# Side-chain recognition between a minibinder and bleomycin resistance protein

The target was bleomycin resistance protein.

Target sequence: MSLGTITPIPRSFDEAKTREFYVGFLGFKVDWEHRFEEGTPLYMQVSKDGCVLHITEHFGDCSPGAAVRIVASDVDAYQAELIAKQYKHSRPGVEDMPWGSREMSIKDPSGNRLTFFSNSPEISS

Starting binder sequence: GLDRAFERAEELLIEARNSPDGLYDESVIFEKDGVEYELGVYAIVNDDDDLDDKDYILDSPPAADKHSKENKTKTFDTVDDALAWARENVFN

Co-folded model of the target and the binder:
Amino acid sequence: MSLGTITPIPRSFDEAKTREFYVGFLGFKVDWEHRFEEGTPLYMQVSKDGCVLHITEHFGDCSPGAAVRIVASDVDAYQAELIAKQYKHSRPGVEDMPWGSREMSIKDPSGNRLTFFSNSPEISS
Amino acid sequence: GLDRAFERAEELLIEARNSPDGLYDESVIFEKDGVEYELGVYAIVNDDDDLDDKDYILDSPPAADKHSKENKTKTFDTVDDALAWARENVFN
Repeated sequence: MSLGTITPIPRSFDEAKTREFYVGFLGFKVDWEHRFEEGTPLYMQVSKDGCVLHITEHFGDCSPGAAVRIVASDVDAYQAELIAKQYKHSRPGVEDMPWGSREMSIKDPSGNRLTFFSNSPEISS
Repeated sequence: GLDRAFERAEELLIEARNSPDGLYDESVIFEKDGVEYELGVYAIVNDDDDLDDKDYILDSPPAADKHSKENKTKTFDTVDDALAWARENVFN
């Protein structure tokens, strides 16, 4: 028996801004959406490559201000892709961290923090 | 009562406006018609170089039912707009 990957459930306060950020800017796709009925809170799955998130408007699914770390095979290439989109609300940079990763930290429109990182093979030991 | 809960919400929104943090997160628990509610009071800084540029968020589910249509979440540019909305939609 083994556990699989995790699925973070960041909170969303604004559906339009969240779609603009995750789909329009970050390049995620919406896999499915769920509401119990018209007018109830949205819960949706978004994904990009092997990264899967559940975006929730439901109170209590997650406290505001979630922080997630997402491994990227090449965070510099991803940063270049994002900068090329000229997204008005964020122009993220990549930094070298003291623990040996290159990291790009981005705040979503609902206060969640996504940190994309690529590790140096020489430091992983 | 509702009047005291509203006064507490006002205090929290003023604290949120004055907060130096990128995220302010507090709540007010109150009872209306035998049902317990929790009003989430949040502020999110939109620009780290301008702490006055904030979205204020009110999030008001019935405590026992996070899926309810009564769970109203709304974002505001100012504390005054948030308070006016809260008086009409939360503490009515």

All structures and outcomes described here were computational predictions, and none was confirmed by experiment.

## Trial 1: D59E

Binder Asp59, in strand 3, formed a salt bridge with target Arg11 and lay against target Phe59. D59E ranked about level with the starting design, which remained the template, the best design so far and the basis for the next mutation. Glutamate kept both contacts, suggesting that the site could accommodate an extra methylene when the charge was preserved.

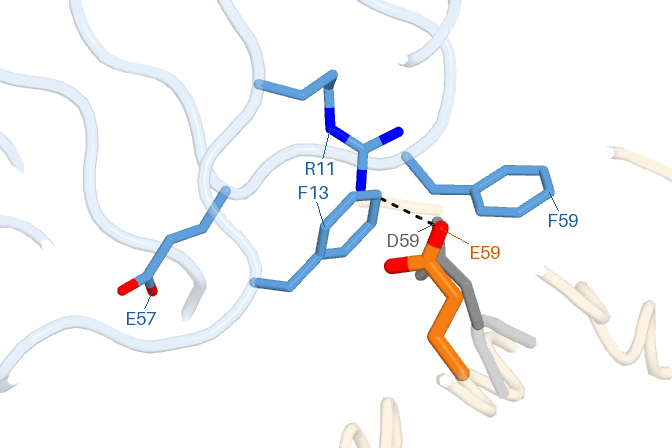
D59E, with the old side chain in gray, the new one in orange, and target Arg11, Phe13, Glu57 and Phe59 in blue. Dashes in these pictures mark polar contacts in a single prediction; the discussion ignores those that don't recur across predictions.

## Trial 2: K66F

The binder's loop residue Lys66 rested against target Phe59 and paired with the carboxylate of target Asp61. K66F ranked far lower and was discarded. The variant could not be placed reliably on the target. A rigid, uncharged ring was probably a poor substitute for a flexible cation near an acidic residue.

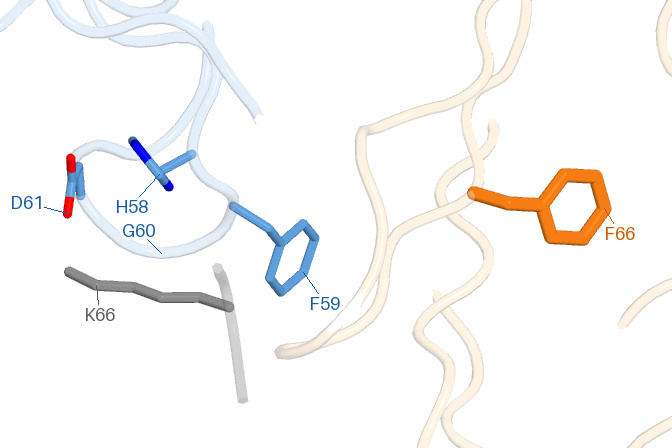
K66F superimposed on the template's pose, beside target His58, Phe59, Gly60 and Asp61.

## Trial 3: E38D

E38D shortened binder Glu38, a strand 2 residue in contact with target Phe59. The ranking hardly moved, and the template was kept. Aspartate only grazed Phe59, so the closer contact made by glutamate appeared to contribute little.

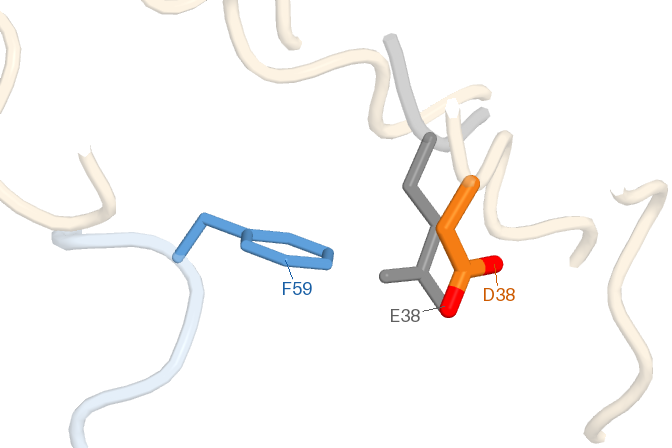
E38D beside target Phe59.

## Trial 4: I57K

Binder Ile57, in strand 3, made a hydrophobic contact with target Phe13. With I57K the design ranked far lower, and isoleucine was retained. No dependable binding arrangement emerged. The likely cause was the exchange of a branched hydrocarbon for a charged side chain, which is costly to withdraw from water into a nonpolar contact.

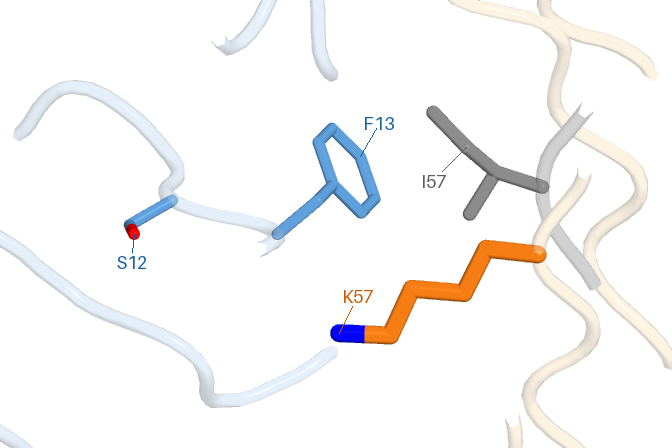
I57K with target Ser12 and Phe13.

## Trial 5: N71Q

Asn71, in a binder loop, made only marginal contact with target Pro41, Glu57 and Phe59. N71Q ranked higher and became the template. Glutamine formed hydrogen bonds to the backbone of target Glu57 and Phe59 and also settled against Phe59. Both side chains end in an amide, so the gain probably came from reach: another methylene brought the same group within bonding distance.

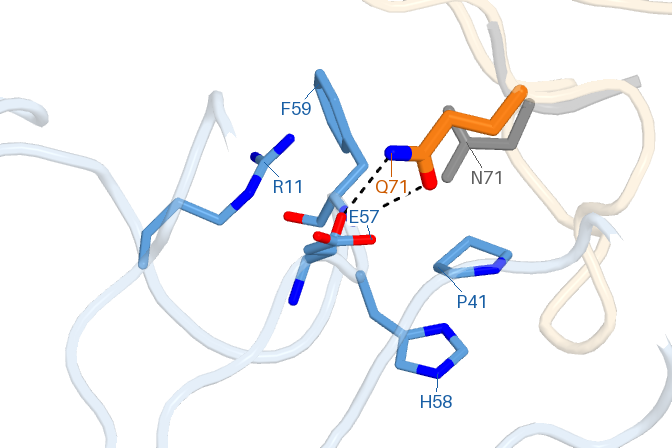
N71Q among target Arg11, Pro41, Glu57, His58 and Phe59.

## Trial 6: Y42F

Y42F removed the hydroxyl from binder Tyr42, which sat in strand 2 against target Phe13 and Pro64. The variant ranked alongside the template and was not adopted. Phenylalanine kept both partners, suggesting that the hydroxyl was dispensable. Elsewhere, binder Lys66 gained contact with target Asp61, while binder Glu38 and Asp59 lost their packing with target Phe59.

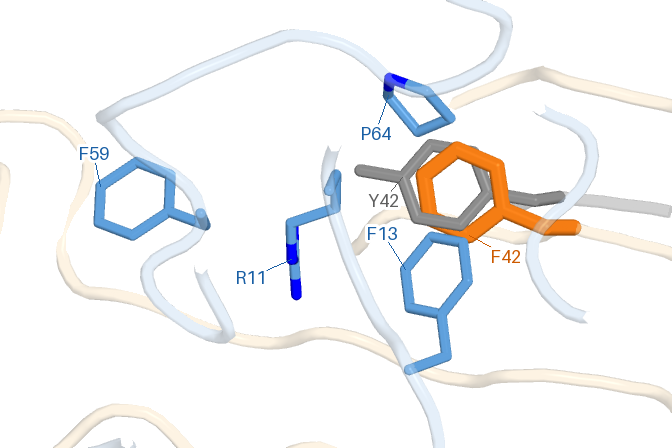
Y42F with target Arg11, Phe13, Phe59 and Pro64.

## Trial 7: K66R

In the current template, binder Lys66 merely brushed target His58. K66R left the ranking essentially unchanged, and lysine stayed. Arginine lay against target Gly60, hydrogen-bonded to its backbone and formed a salt bridge with target Asp61. Another long cation thus seemed acceptable, although its added contacts brought no evident advantage.

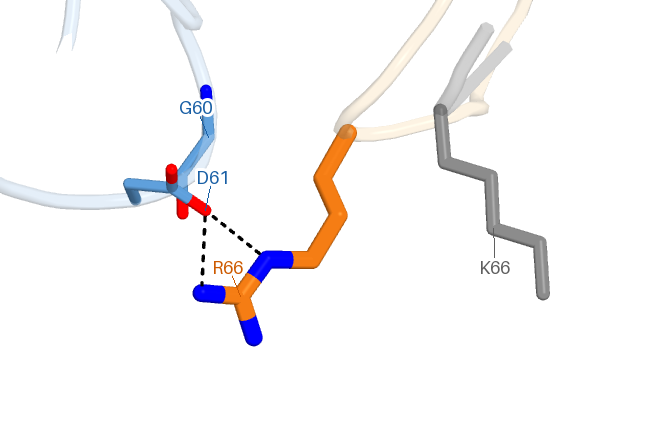
K66R beside target Gly60 and Asp61.

## Trial 8: K66V

K66V put a short, branched side chain in place of the same binder lysine, with its slight contact to target His58. The design ranked far below the template and was dropped. Its position on the target was uncertain. Taken with the phenylalanine and arginine variants, this suggested a need for a long, positively charged residue, which the lysine's sparse contacts in this template would not have revealed.

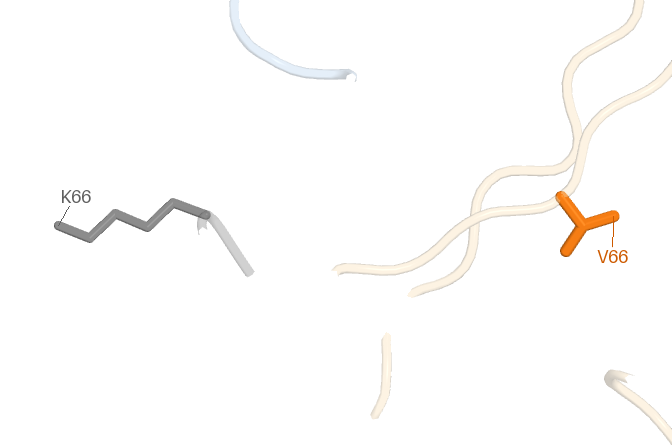
K66V superimposed on the template's pose, with no target residue near enough to be drawn.

## Trial 9: V45Q

Binder Val45, in strand 2, used its backbone to form a hydrogen bond with target Lys107. V45Q ranked about the same and was not carried forward. The bond persisted, as might be expected of an interaction made by the main chain. A salt bridge between binder Asp48 and target Lys107 disappeared at no apparent cost.

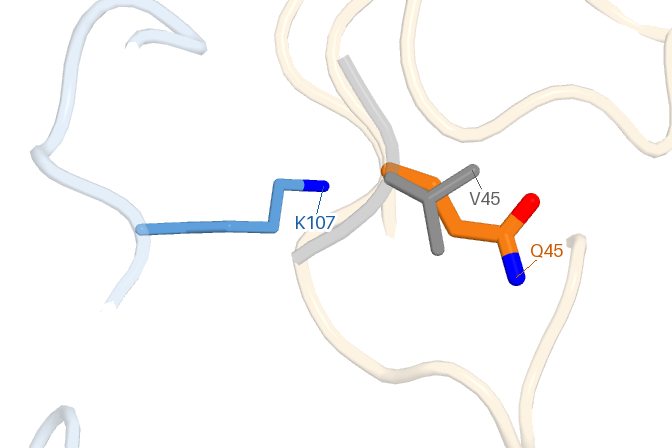
V45Q beside target Lys107.

## Trial 10: D25I

Asp25, in the binder's first strand, scarcely reached target Pro64. D25I ranked higher and joined N71Q in the template. Isoleucine fitted against Pro64, whose nonpolar ring probably suited a hydrocarbon better than a carboxylate. Meanwhile, binder Leu23 gave up its own contact with that proline, and binder Gln71 gained one with target His58.

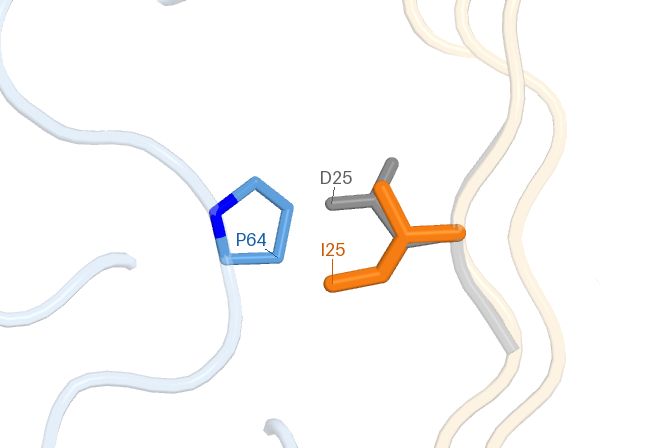
D25I beside target Pro64.

## Trial 11: D59N

Binder Asp59 still paired with target Arg11 and touched target Phe59. D59N, which substituted a neutral amide of similar size, ranked far lower and was rejected. Asparagine kept the Phe59 contact but offered Arg11 only a hydrogen bond. Binder His67 gained a hydrogen bond to target His58, while binder Gln71 lost its packing there. Since glutamate had been tolerated, the missing negative charge was the likeliest explanation.

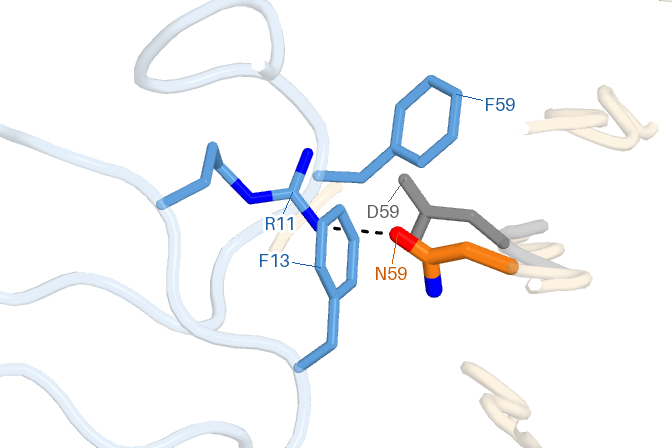
D59N with target Arg11, Phe13 and Phe59.

## Trial 12: D59K

D59K reversed the charge of binder Asp59, the partner of target Arg11 and neighbor of target Phe59. It ranked far lower, leaving the template as it was. The prediction yielded no trustworthy arrangement of the complex. Lysine presumably both removed the salt bridge and repelled Arg11, consistent with a requirement for an acid here.

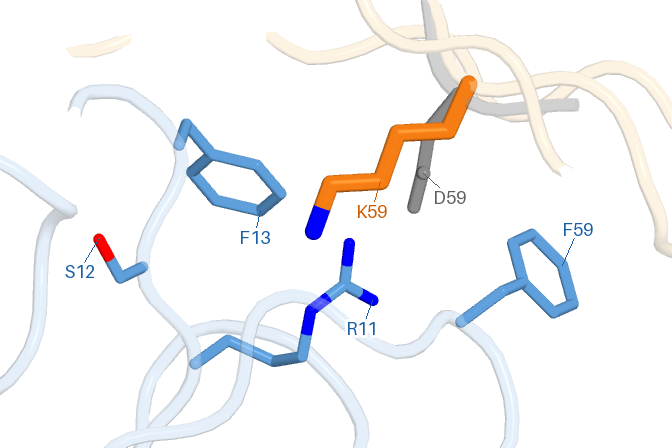
D59K superimposed on the template's pose, with target Arg11, Ser12, Phe13 and Phe59.

## Trial 13: P61V

Binder Pro61, in strand 3, lay against target Phe59. The P61V variant ranked higher and took over as the template. Valine touched the same residue, so the contacts alone did not explain the gain. It may have fitted the aromatic ring better, or favored the strand by restoring the backbone NH that proline lacks.

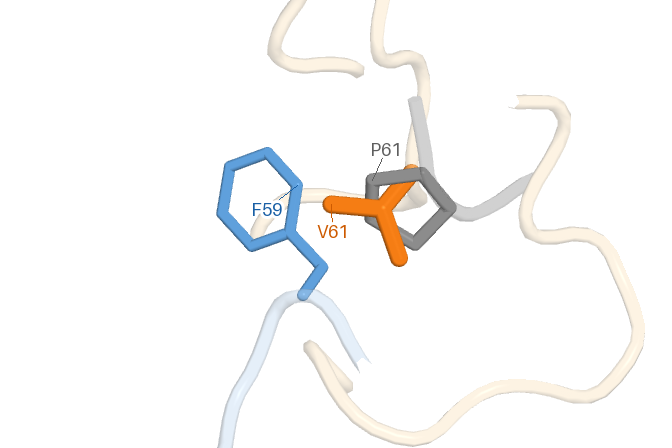
P61V beside target Phe59.

## Trial 14: N46Y

The binder's loop residue Asn46 made glancing contact with target Lys17 and His89. N46Y produced no appreciable change in rank and was set aside. Tyrosine hydrogen-bonded to target Tyr87 and spread across target Tyr87, His89, Asp108 and Pro109. Why this larger footprint did not help was unclear, though desolvating the partly polar patch may have offset any benefit.

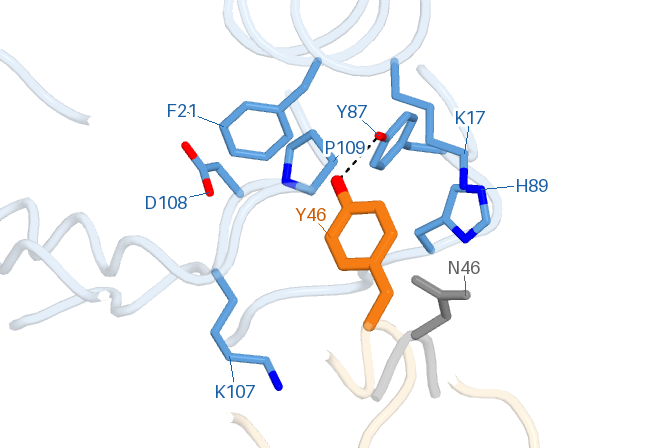
N46Y among target Lys17, Phe21, Tyr87, His89, Lys107, Asp108 and Pro109.

## Trial 15: Q71I

Binder Gln71 hydrogen-bonded to the backbone of target Glu57 and Phe59 and rested against target His58 and Phe59. Q71I ranked lower, so glutamine was kept. Isoleucine made nonpolar contact with target Pro41 and Phe59, but the hydrogen bonds were gone. The position apparently rewarded both a polar tip, which isoleucine lacked, and sufficient length, which asparagine lacked.

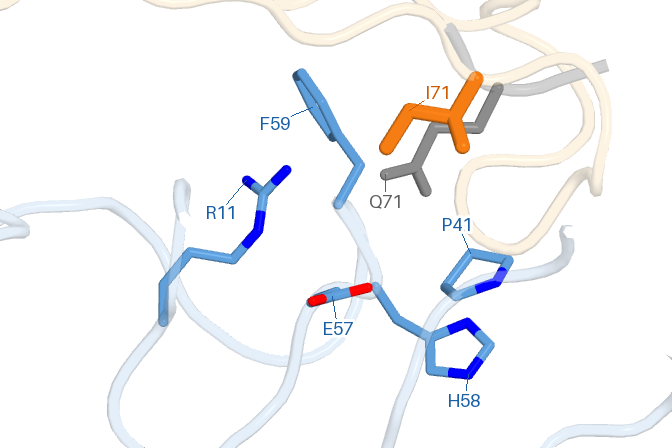
Q71I among target Arg11, Pro41, Glu57, His58 and Phe59.

## Trial 16: Y42E

Y42E placed an acid where the ring of binder Tyr42 met target Phe13 and Pro64. The result ranked far lower and was not retained. Glutamate reached Phe13 but no longer engaged Pro64, while binder Gln71 picked up a contact with target Pro41. Given that phenylalanine had served equally well as tyrosine, the penalty probably reflected losing the ring and bringing a charge into a hydrophobic patch.

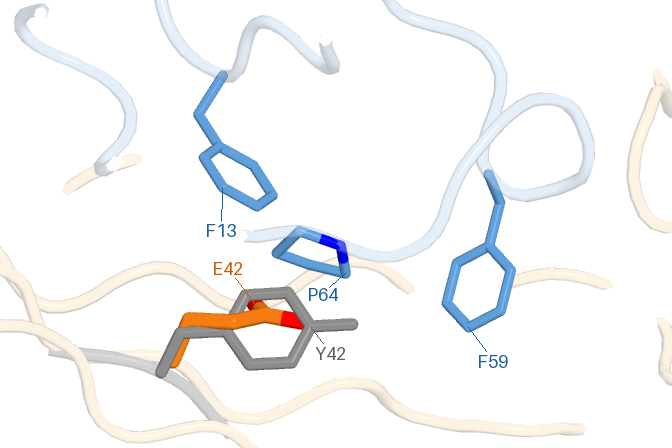
Y42E with target Phe13, Phe59 and Pro64.

## Trial 17: H67Y

His67, in a binder loop, contacted target His58 and Gly60 and hydrogen-bonded to target Asp61. H67Y ranked on a par with the template, which stayed in place. Tyrosine preserved these interactions and added packing with Asp61 and a hydrogen bond to the Gly60 backbone. Either polar aromatic residue seemed adequate for this site.

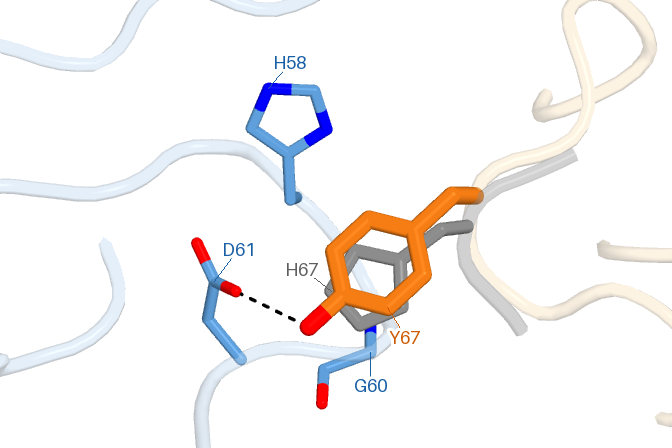
H67Y beside target His58, Gly60 and Asp61.

## Trial 18: D59E

D59E was tried again, now in the N71Q + D25I + P61V template, where binder Asp59 still engaged target Arg11 and Phe59. The rank was about the same, and aspartate remained. Glutamate held the salt bridge and the Phe59 contact and also reached target Phe13. Binder Lys69 and Gln71 gained contacts with target Thr40 and Pro41, respectively. Charge again appeared to matter more than length.

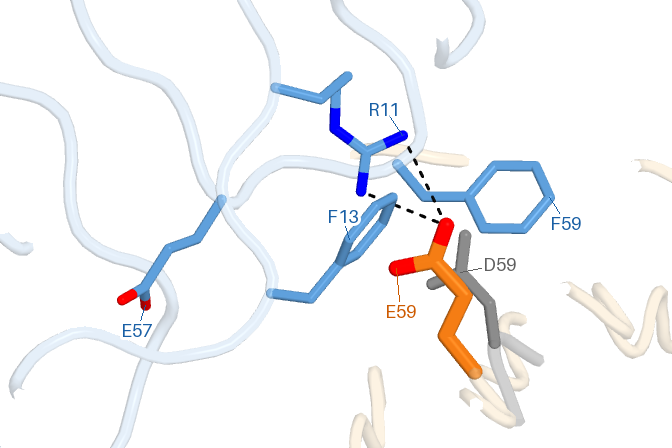
D59E with target Arg11, Phe13, Glu57 and Phe59.

## Trial 19: D55G

D55G removed the side chain of binder Asp55, in strand 3, which formed a salt bridge with target Lys17. The ranking held steady, and the mutation was not adopted. Glycine made no persistent contact with the target. Unlike the pairing with target Arg11, this salt bridge seemed expendable, perhaps because water could solvate the separated charges about as well.

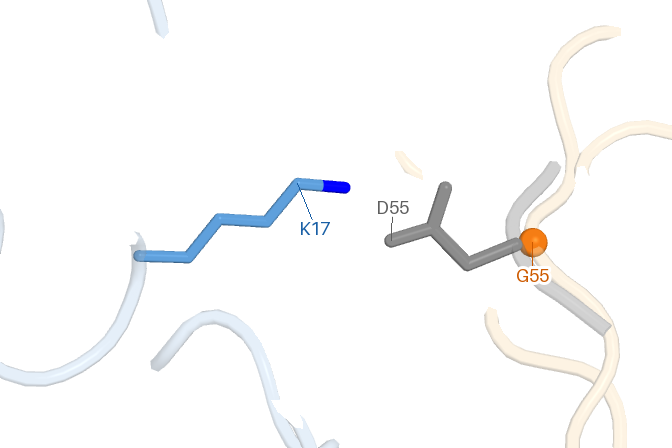
D55G beside target Lys17.

## The resulting design

The best design overall was N71Q + D25I + P61V. It ranked far higher than the starting binder, and its interface was predicted with confidence.

Final binder sequence: GLDRAFERAEELLIEARNSPDGLYIESVIFEKDGVEYELGVYAIVNDDDDLDDKDYILDSVPAADKHSKEQKTKTFDTVDDALAWARENVFN

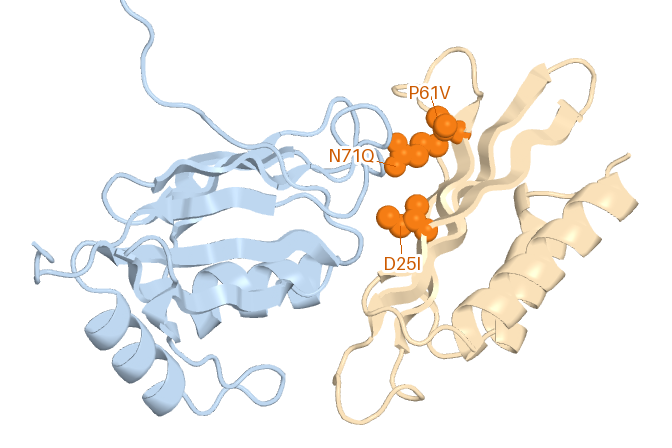
The whole final complex, with the target in pale blue, the binder in pale orange and the side chains from N71Q + D25I + P61V as orange spheres.

## What the target asked of a binder

The predictions favored nonpolar cover for target Phe13, Pro64 and Phe59. On the binder, this meant an aromatic ring at position 42, either tyrosine or phenylalanine, with Ile57 against Phe13, Ile25 against Pro64 and Val61 against Phe59. Binder Ile44 also met target Phe13 but was never varied.

The favored polar residues on the binder were an acid at position 59 to pair with target Arg11, glutamine at 71 to reach the backbone of target Glu57 and Phe59, and lysine or arginine at 66, near target Gly60 and Asp61.

The predictions argued against glutamate at binder position 42, lysine at 57, a neutral or positive residue at 59, and hydrophobic replacements at 66 or 71. Binder positions 38, 45, 46, 55 and 67 each tolerated the one substitution tried. Extra contacts alone did not reliably raise the rank, and matching a side chain's charge, reach and polarity to its partner was the better guide to predicted binding.